# Shaping a minibinder for a Novosphingobium DUF6931 protein

The surface this binder covers is mostly helical, a stretch of nonpolar and aromatic side chains interspersed with arginines and bordered by acidic loops. It belongs to a DUF6931 family protein from Novosphingobium sp., and the sequence used may be just one domain of it. The minibinder, 65 residues long, lays its first and third helices against that surface.

The target sequence: MSWLKVTWTQASQVLPLCPDEMPPCADAALSPKDYFDSTLASGERYDLAVGYLGAVLPRLEAVQWAAESLERAPDKAGAKVRSGPRKGMFDSVQAWLRDPSDNRRRAAWALAGQEEESSPERLLACAVYFSGGSIAPEDCEPVLPDPAICGRLAAAAILIRAYENDDSEAVLRFAVAEGDRIASS

The starting binder: MKKKLLKYAVKNLMDIVIFEVGNGNEKAIKLRKRMIEVIDDDDDDDDDDDDDLKAMLSYALNLLQ

Predicted complex (target, then binder):
């Protein structure tokens, strides 16, 4: 299945956006999907595959991917929250996904700013804020975020959710499959 | 497996968060130095390392404010 949502044409364009742990791309002509399939999607590299998916997906799709993974991945430890500030942050992410407006982007940021501890939901609310648009005060010249930060935050949300789960591999395998599906949709 | 996930999550973020905040920021410089010390520590059995990694992640997110 081709990755119709991915705008990169070669894996060598994506690897600089990833942390240095990624295996080298021996064939500079490999497509982003061919590298993913041949090098990362093997059972032992699920953590790297999550990091790569965060880099390779467009920003909206990266947030969508992480939100769906947080909601639907296996949850043996009961890490999925149903109330409180973490739920509020997750709801703000979902609201932004339904209508990606600047107001909703900044609303997610405001909720993340009321918390001090990291959580998958807080990481994802931050990813929404950094998905595009100015991160400068509204009365200042626009400042656009580094293009990699949104995807890094989305991937980190999934990695922390996997850390919270007793069966971390189950979460990672779900996320890898879900990222592949979204990239192909 | 779990310890490596937390280290990777921190590593996945920390350099880009520090870059976004600005490498001249004194708090970001201190965070980078602390990250190197914790990531390079060979004592993987220490539960305090997990708490340190979580604290660093939280601190990095607070710097983005």

Every structure and outcome here is a computer prediction, and none is measured. Each trial makes its swaps on the best design so far and is compared with it. Swaps always refer to the binder.

## Trial 1: Y8S + L61F

What happens when one side chain shrinks and another grows? The predicted loss is large. Binder Y8 spreads across target P19, E21, D47, L48, G51 and L159, while binder L61 rests on target S118, R122 and L123. The variant has no reliable placement, so we cannot inspect its contacts. Serine may cover too little, or phenylalanine may crowd its site.

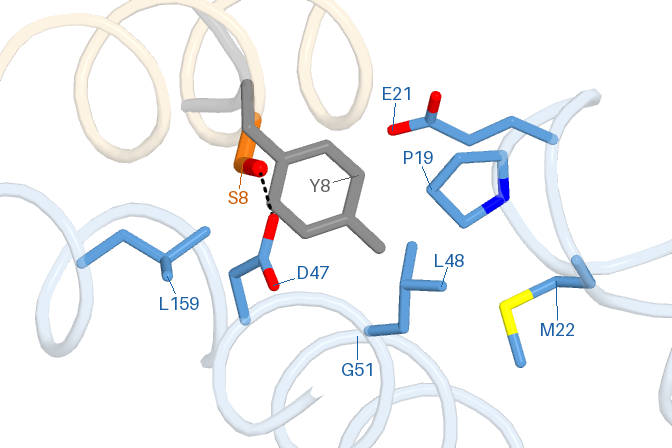
Y8S beside target P19, D47, L48 and L159, with the old side chain gray, the new one orange and target residues blue. The close-ups each come from a single predicted structure, whose polar contacts are dashed; the text counts only contacts that most of the models share.

## Trial 2: D50Y + L61E

Could position 61 take an acid while position 50 gives one up? Computed binding goes down. Binder D50 hydrogen-bonds to target Y163, and again the variant cannot be placed with confidence. Glutamate at 61 might in principle pair with target R122, but it also brings a charge next to target L123, which could be costly.

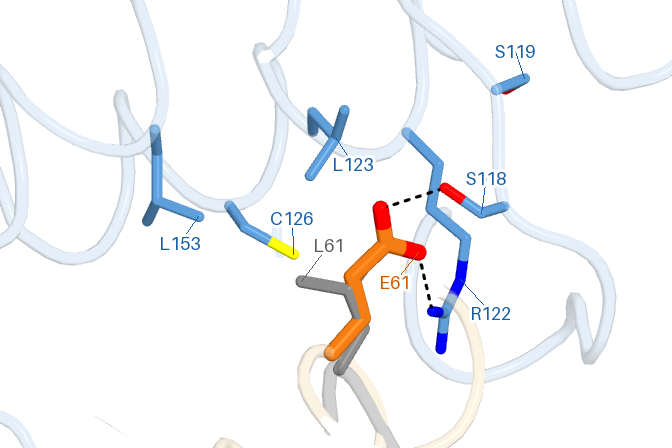
L61E with target S118, R122, L123 and C126.

## Trial 3: L5W + K11Y

How does the first helix fare with larger aromatics? It underperforms badly in silico. In the starting design, binder L5 nestles against target A162 and L172, and binder K11 forms a salt bridge with target E21. The new binding arrangement is uncertain, but tyrosine cannot supply that charge, and tryptophan may be too bulky.

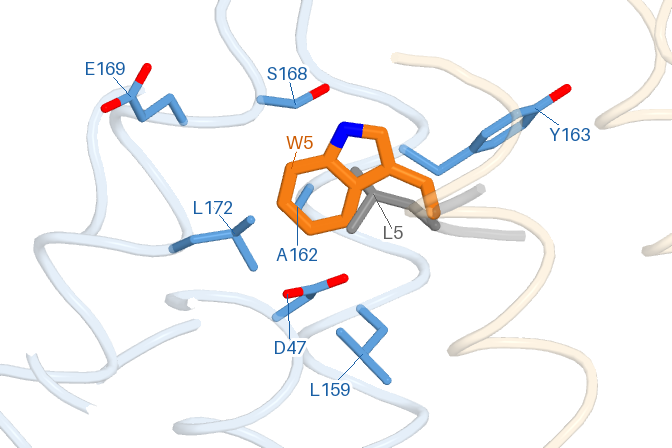
L5W, laid onto the earlier design's pose, near target A162, Y163 and L172.

## Trial 4: K54D + Q65E

What about adding negative charge along the third helix and at the chain's end? Predicted affinity decreases sharply. Binder K54 lies along target Y163, and binder Q65 touches target G113. No trustworthy pose emerges for the variant. Aspartate lacks lysine's long carbon chain for lying against a ring, and extra acids may be unwelcome on an already acidic target.

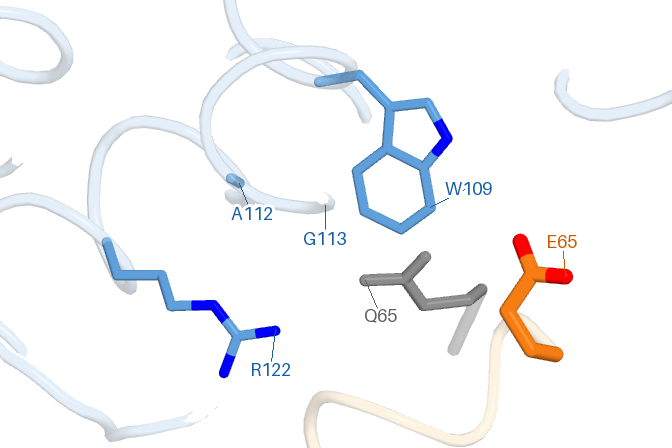
Q65E, overlaid on the earlier design's pose, with target W109, A112, G113 and R122.

## Trial 5: L5A + E20M

Suppose position 5 gets smaller and position 20 turns nonpolar? We expect a much weaker binder. Alanine has little reach toward target A162 and L172. Methionine replaces binder E20, which touches target P145 and I149 and hydrogen-bonds to the backbone of target D146. This pose, too, is unresolved. Together with L5W, the result suggests that leucine is a suitable size at 5, though neither swap is tested alone.

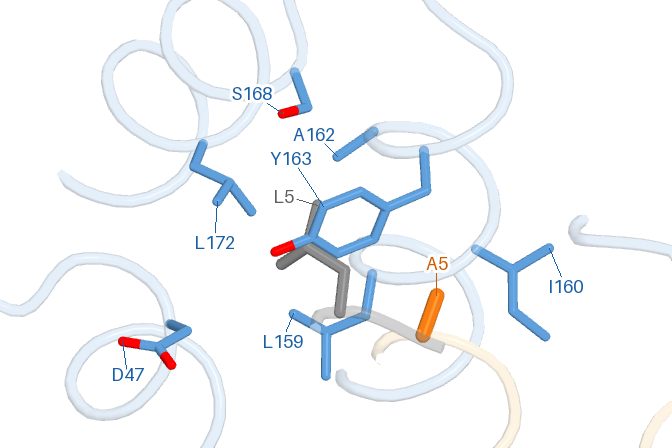
L5A among target L159, A162, Y163 and L172.

## Trial 6: I16L + Q65R

Does it matter if one side chain shifts its branch point and the last residue becomes basic? The pair underperforms in silico. Binder L16 keeps isoleucine's contacts with target D146, I149 and R152 and adds A148. Binder R65 still touches target G113, and now lies on target W109 and hydrogen-bonds to its backbone.

Those additions alone would not explain a loss. The cost may lie elsewhere: binder D15 loses its salt bridge to target R152, and binder L61 leaves target S118. With nothing yet carried forward, the starting design remains the best so far.

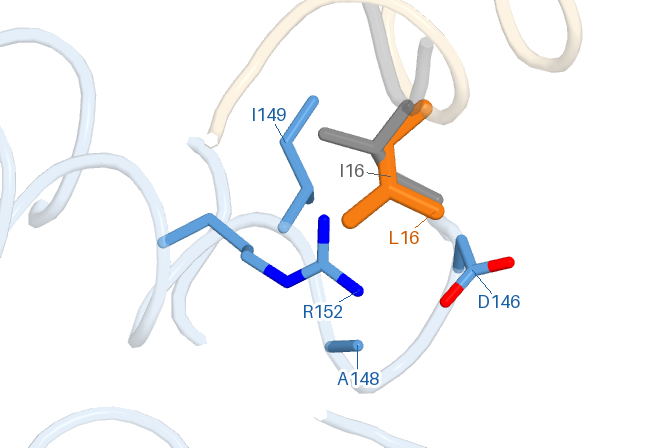
I16L next to target D146, A148, I149 and R152.

## Trial 7: N12L + S58D

What if an amide becomes a leucine and a serine becomes an acid? Predicted affinity increases, and both swaps are kept. Binder N12 touches target P19 and R152. Leucine holds those contacts and its own backbone hydrogen bond to R152, gives up the side-chain bond to that residue's backbone, and reaches target A155 and A156. Covering those small nonpolar residues plausibly repays the lost bond.

Binder D58 preserves serine's contact with target E117 and its hydrogen bonds to target S118, and nearby binder L61 picks up target C126. Either swap could contribute to the gain.

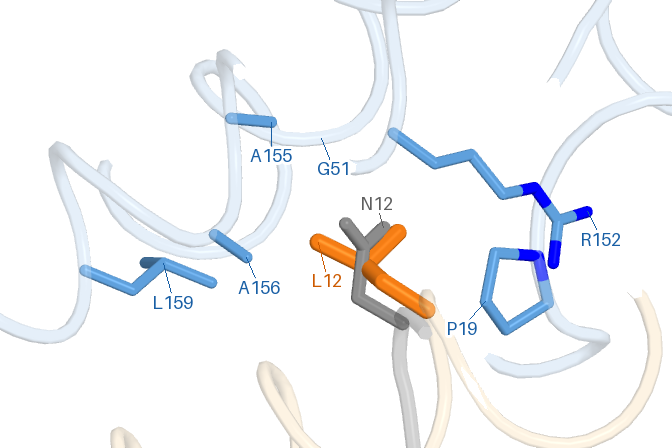
N12L with target P19, R152, A155 and A156.

## Trial 8: L61F + L64M

Can the third helix trade its last leucines for other nonpolar residues? Computed binding drops steeply. Binder L61 sits among target S118, R122, L123 and C126, and binder L64 meets target F130 and I149. The variant finds no convincing pose. Every replacement of L61 has now accompanied a predicted loss, with different partner swaps, which hints that this site needs leucine's shape as well as its nonpolar character.

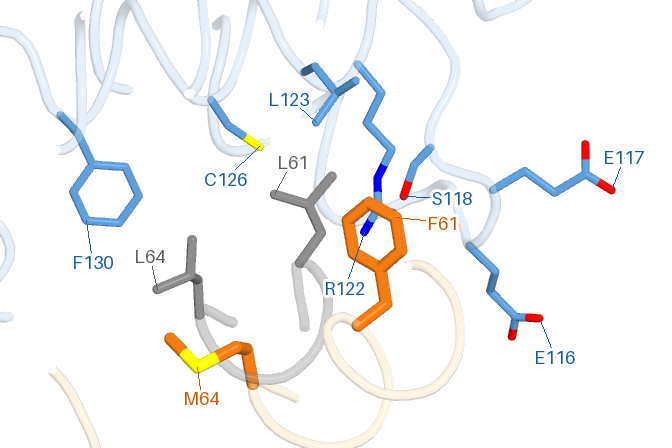
L61F + L64M, laid onto the earlier design's pose, by target R122, L123, C126 and F130.

## Trial 9: K2E + L6F

What follows from a reversed charge and a new ring near the binder's start? A large predicted loss. Binder K2 donates hydrogen bonds to the backbone of target Y163 and N165. Glutamate still touches Y163 but cannot donate those bonds. Binder F6 adds target I160 to leucine's contact with Y163, while farther along, binder E20 loses its bond to target D146. The added nonpolar contact apparently cannot offset the missing hydrogen bonds.

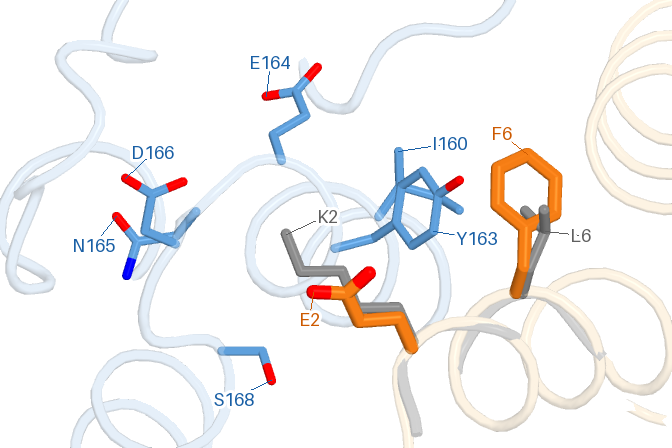
K2E + L6F around target I160, Y163, N165 and D166.

## Trial 10: F19T + Q65F

What if we remove a phenylalanine at 19 and install one at 65? This variant outperforms the best design so far in silico and takes its place. Position 19 only grazes target D146, with either side chain. At 65, glutamine touches just target W109 in the preceding design, whereas phenylalanine spans target W109, A112, G113 and C126.

A flat ring suits a patch made of a tryptophan and small residues. That makes Q65F the likelier contributor, although F19T comes with it.

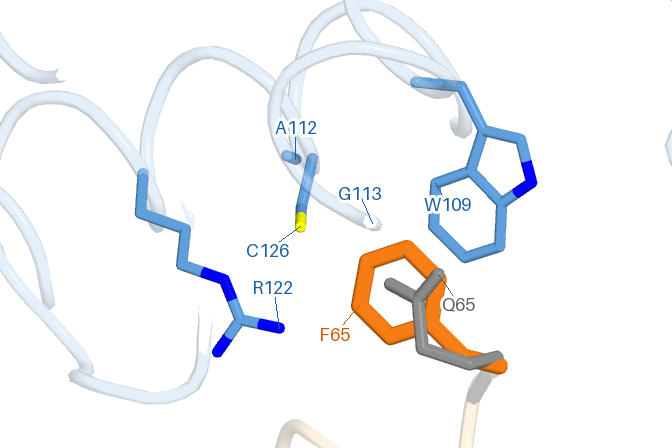
Q65F against target W109, A112, G113 and C126.

## Trial 11: K11N + D58K

Can a lysine serve at 58 instead of 11? Predicted affinity falls a long way. Binder K58 forms salt bridges with target E116 and E117, but aspartate's hydrogen bonds to target S118 disappear. Binder N11 loses the salt bridge to target E21 and merely brushes target P19. New charge pairs are no guarantee of improvement, perhaps because exposed ones compete with water.

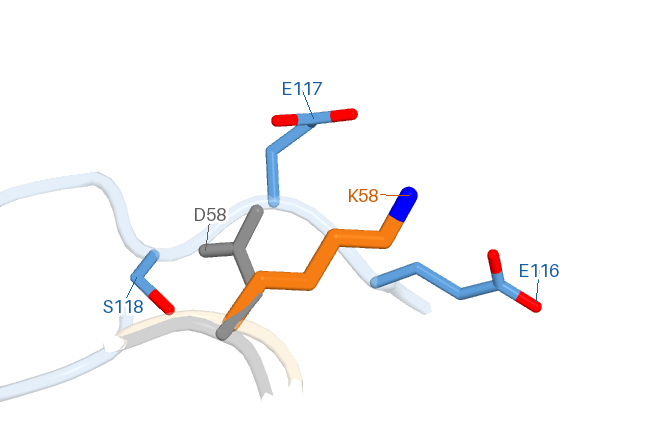
D58K beside target E116, E117 and S118.

## Trial 12: L12F + L13M

Is there room for a ring at 12 and a longer chain at 13? The result is a predicted loss. Binder F12 reaches target G51 and lies against R152, but loses target A156 and the backbone hydrogen bond to R152. Binder M13 retains target L153 while letting go of R152 and A156. Both positions thus withdraw from A156, suggesting that the leucines fit this helix face more closely.

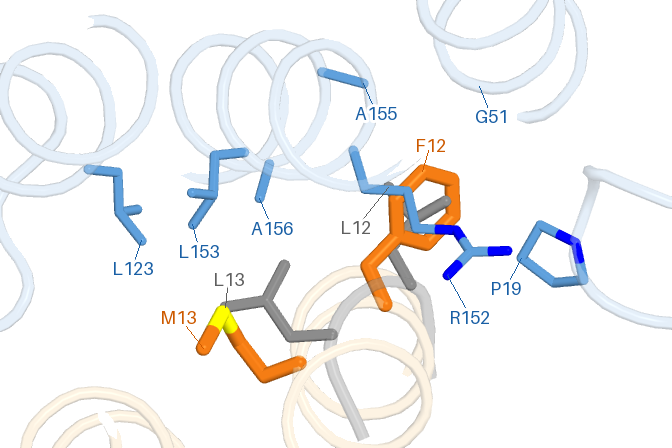
L12F + L13M near target P19, R152, L153 and A156.

## Trial 13: K11H + L64K

What do histidine at 11 and lysine at 64 bring? The design is expected to be a weaker binder. Binder H11 touches target P19 and E21, but the salt bridge to E21 becomes a hydrogen bond, consistent with histidine being mostly uncharged. Binder K64 stays on target F130 and loses I149. Position 11 may need a full positive charge, while a charge probably suits the nonpolar site at 64 poorly.

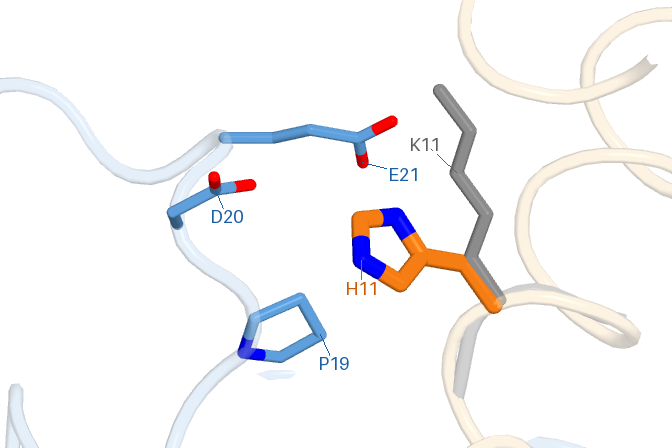
K11H with target P19, D20 and E21.

## Trial 14: D58Y + F65M

What if position 58 gains a ring and position 65 loses one? The variant underperforms by a wide margin in silico. Binder Y58 leans on target E116 and forfeits the hydrogen bonds to target S118. Binder M65 keeps target W109, A112 and G113 but misses C126, and binder L61 also slips off target R122 and C126. Serine and aspartate at 58 both bond to S118, whereas lysine and tyrosine do not, so a short polar side chain seems to fit best.

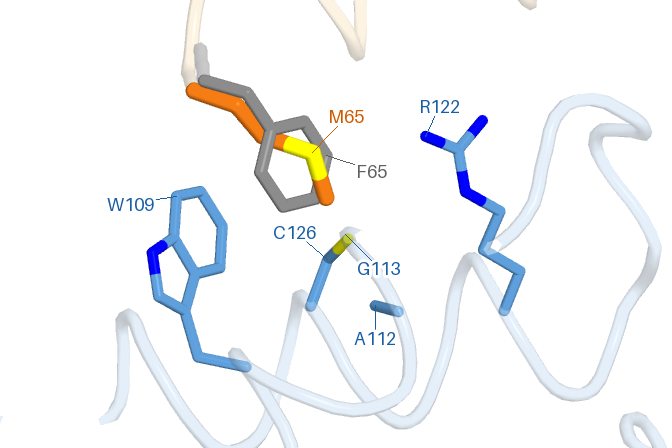
F65M among target W109, A112, G113 and C126.

## Trial 15: L12M + L57Q

How do methionine and glutamine do in place of leucines? Computed binding goes down markedly. Binder L12 covers target P19, A155 and A156, and binder L57 lies between target S118 and I160. The variant's position on the target is too uncertain to read. A polar amide beside I160 is a possible cost, as is methionine's different shape.

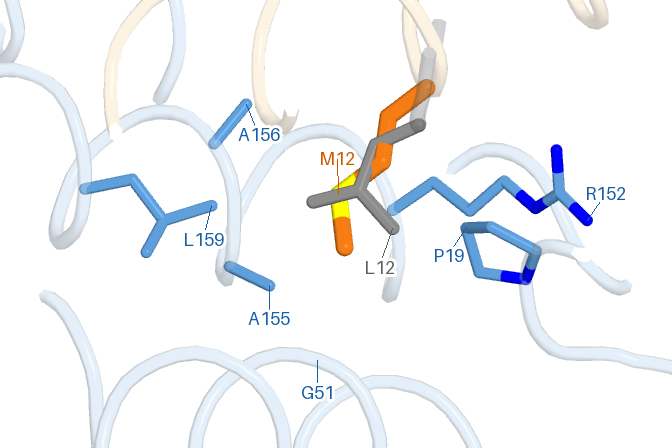
L12M by target P19, R152, A155 and A156.

## Trial 16: L12M + L64Y

And the same methionine, paired with tyrosine at 64? Predicted affinity decreases, though less severely than with L57Q. Binder M12 keeps its backbone bond to target R152 and reaches target L159, but leaves A156. Binder Y64 adds target W109 to F130 and I149, while binder L61 loses target S118, R122 and L123, perhaps displaced by the ring. Since M12 is compatible with a defined pose here, L57Q looks more suspect in the previous trial.

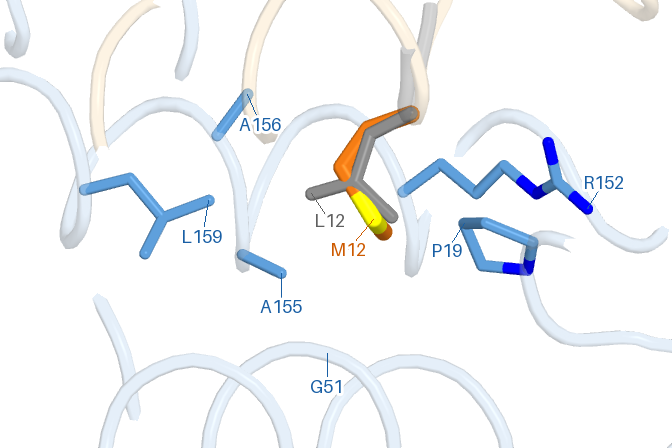
L12M with target P19, A155, A156 and L159.

## Trial 17: K4R + Y8I

What comes of arginine at 4 and isoleucine at 8? Computed binding goes up, making this the best design so far. Binder K4 has no lasting target contact, whereas R4 forms a salt bridge with target D47, despite lying near the like charge of target R45. Binder I8 retains only target D47 and L159 from tyrosine's broad footprint, and binder K11 gains a salt bridge with target D20.

The new charge pairs may outweigh the lost coverage, or the smaller residue may let the helix settle better. Either way, position 8 does not appear to require a ring.

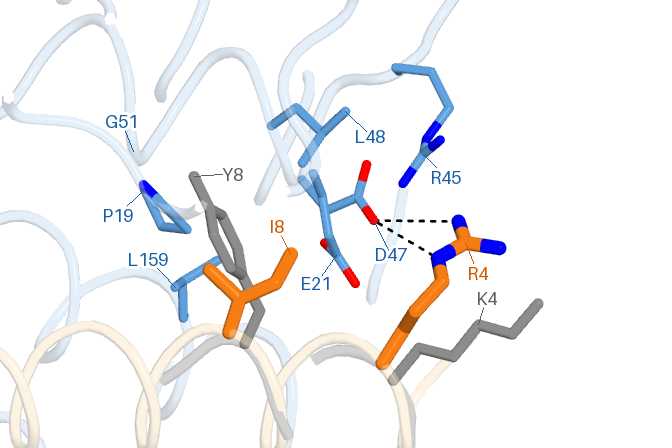
K4R + Y8I beside target R45, D47, L48 and L159.

## Trial 18: L64A + F65M

Can the binder's end manage with alanine and methionine? We see a large predicted loss. Binder A64 still touches target F130, though with far less side chain to offer. Binder M65 again holds target W109, A112 and G113 and misses C126. The contacts change little for so large an effect, but F65M now features in large losses with different partners, which supports a role for the ring.

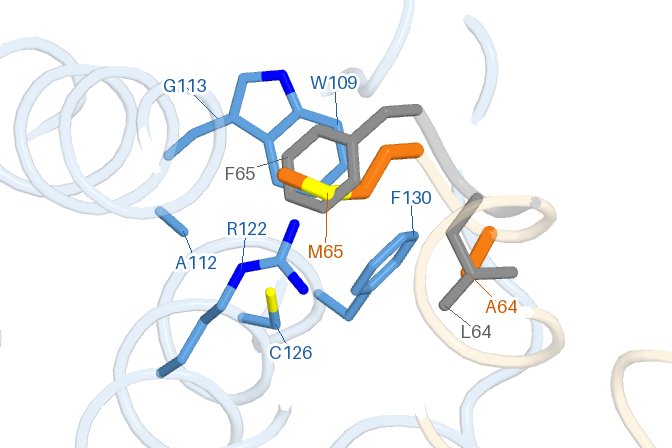
L64A + F65M near target W109, G113, C126 and F130.

## What this target wants from a binder

The best design overall comes from trial 17. It carries K4R + Y8I + N12L + F19T + S58D + Q65F and is expected to be a much stronger binder than the start, with a confidently modelled interface.

Its sequence: MKKRLLKIAVKLLMDIVITEVGNGNEKAIKLRKRMIEVIDDDDDDDDDDDDDLKAMLDYALNLLF

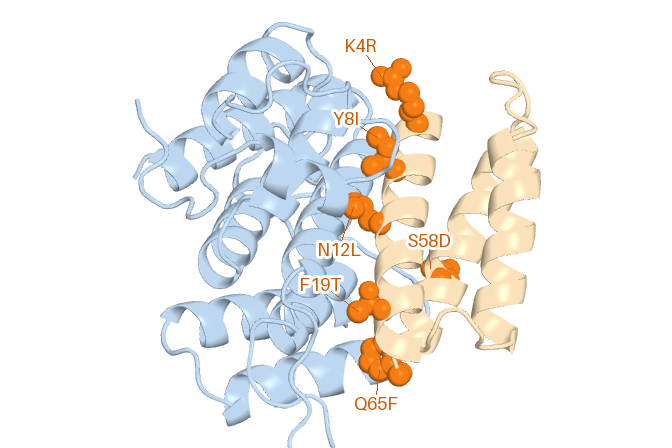
The whole final complex, with the target pale blue, the binder pale orange and side chains that differ from the start as orange spheres.

Because the swaps come in pairs, preferences at single positions are inferences. On the binder's first helix, the predictions favor medium-sized, branched nonpolar residues: L5 against target A162 and L172, I8 against L159, L12 over A155 and A156, and L13 and I16 around L153. They also favor positive side chains along the rim, with binder K2 bonding to the backbone of target Y163 and N165, binder R4 pairing with target D47, and binder K11 with target D20 and E21.

On the third helix, they favor keeping binder D50 and K54 by target Y163, and leucines at 57, 61 and 64 against target I160, L123 and F130, respectively. Position 58 appears to need a short hydrogen-bonding side chain for target S118, and position 65 an aromatic ring spanning target W109 to C126.

The predictions argue against enlarging, trimming or charging those leucines, removing the positive charge at 2 or 11, and placing long or bulky residues at 58. They also caution against valuing a new contact without checking what the rest of the binder gives up for it.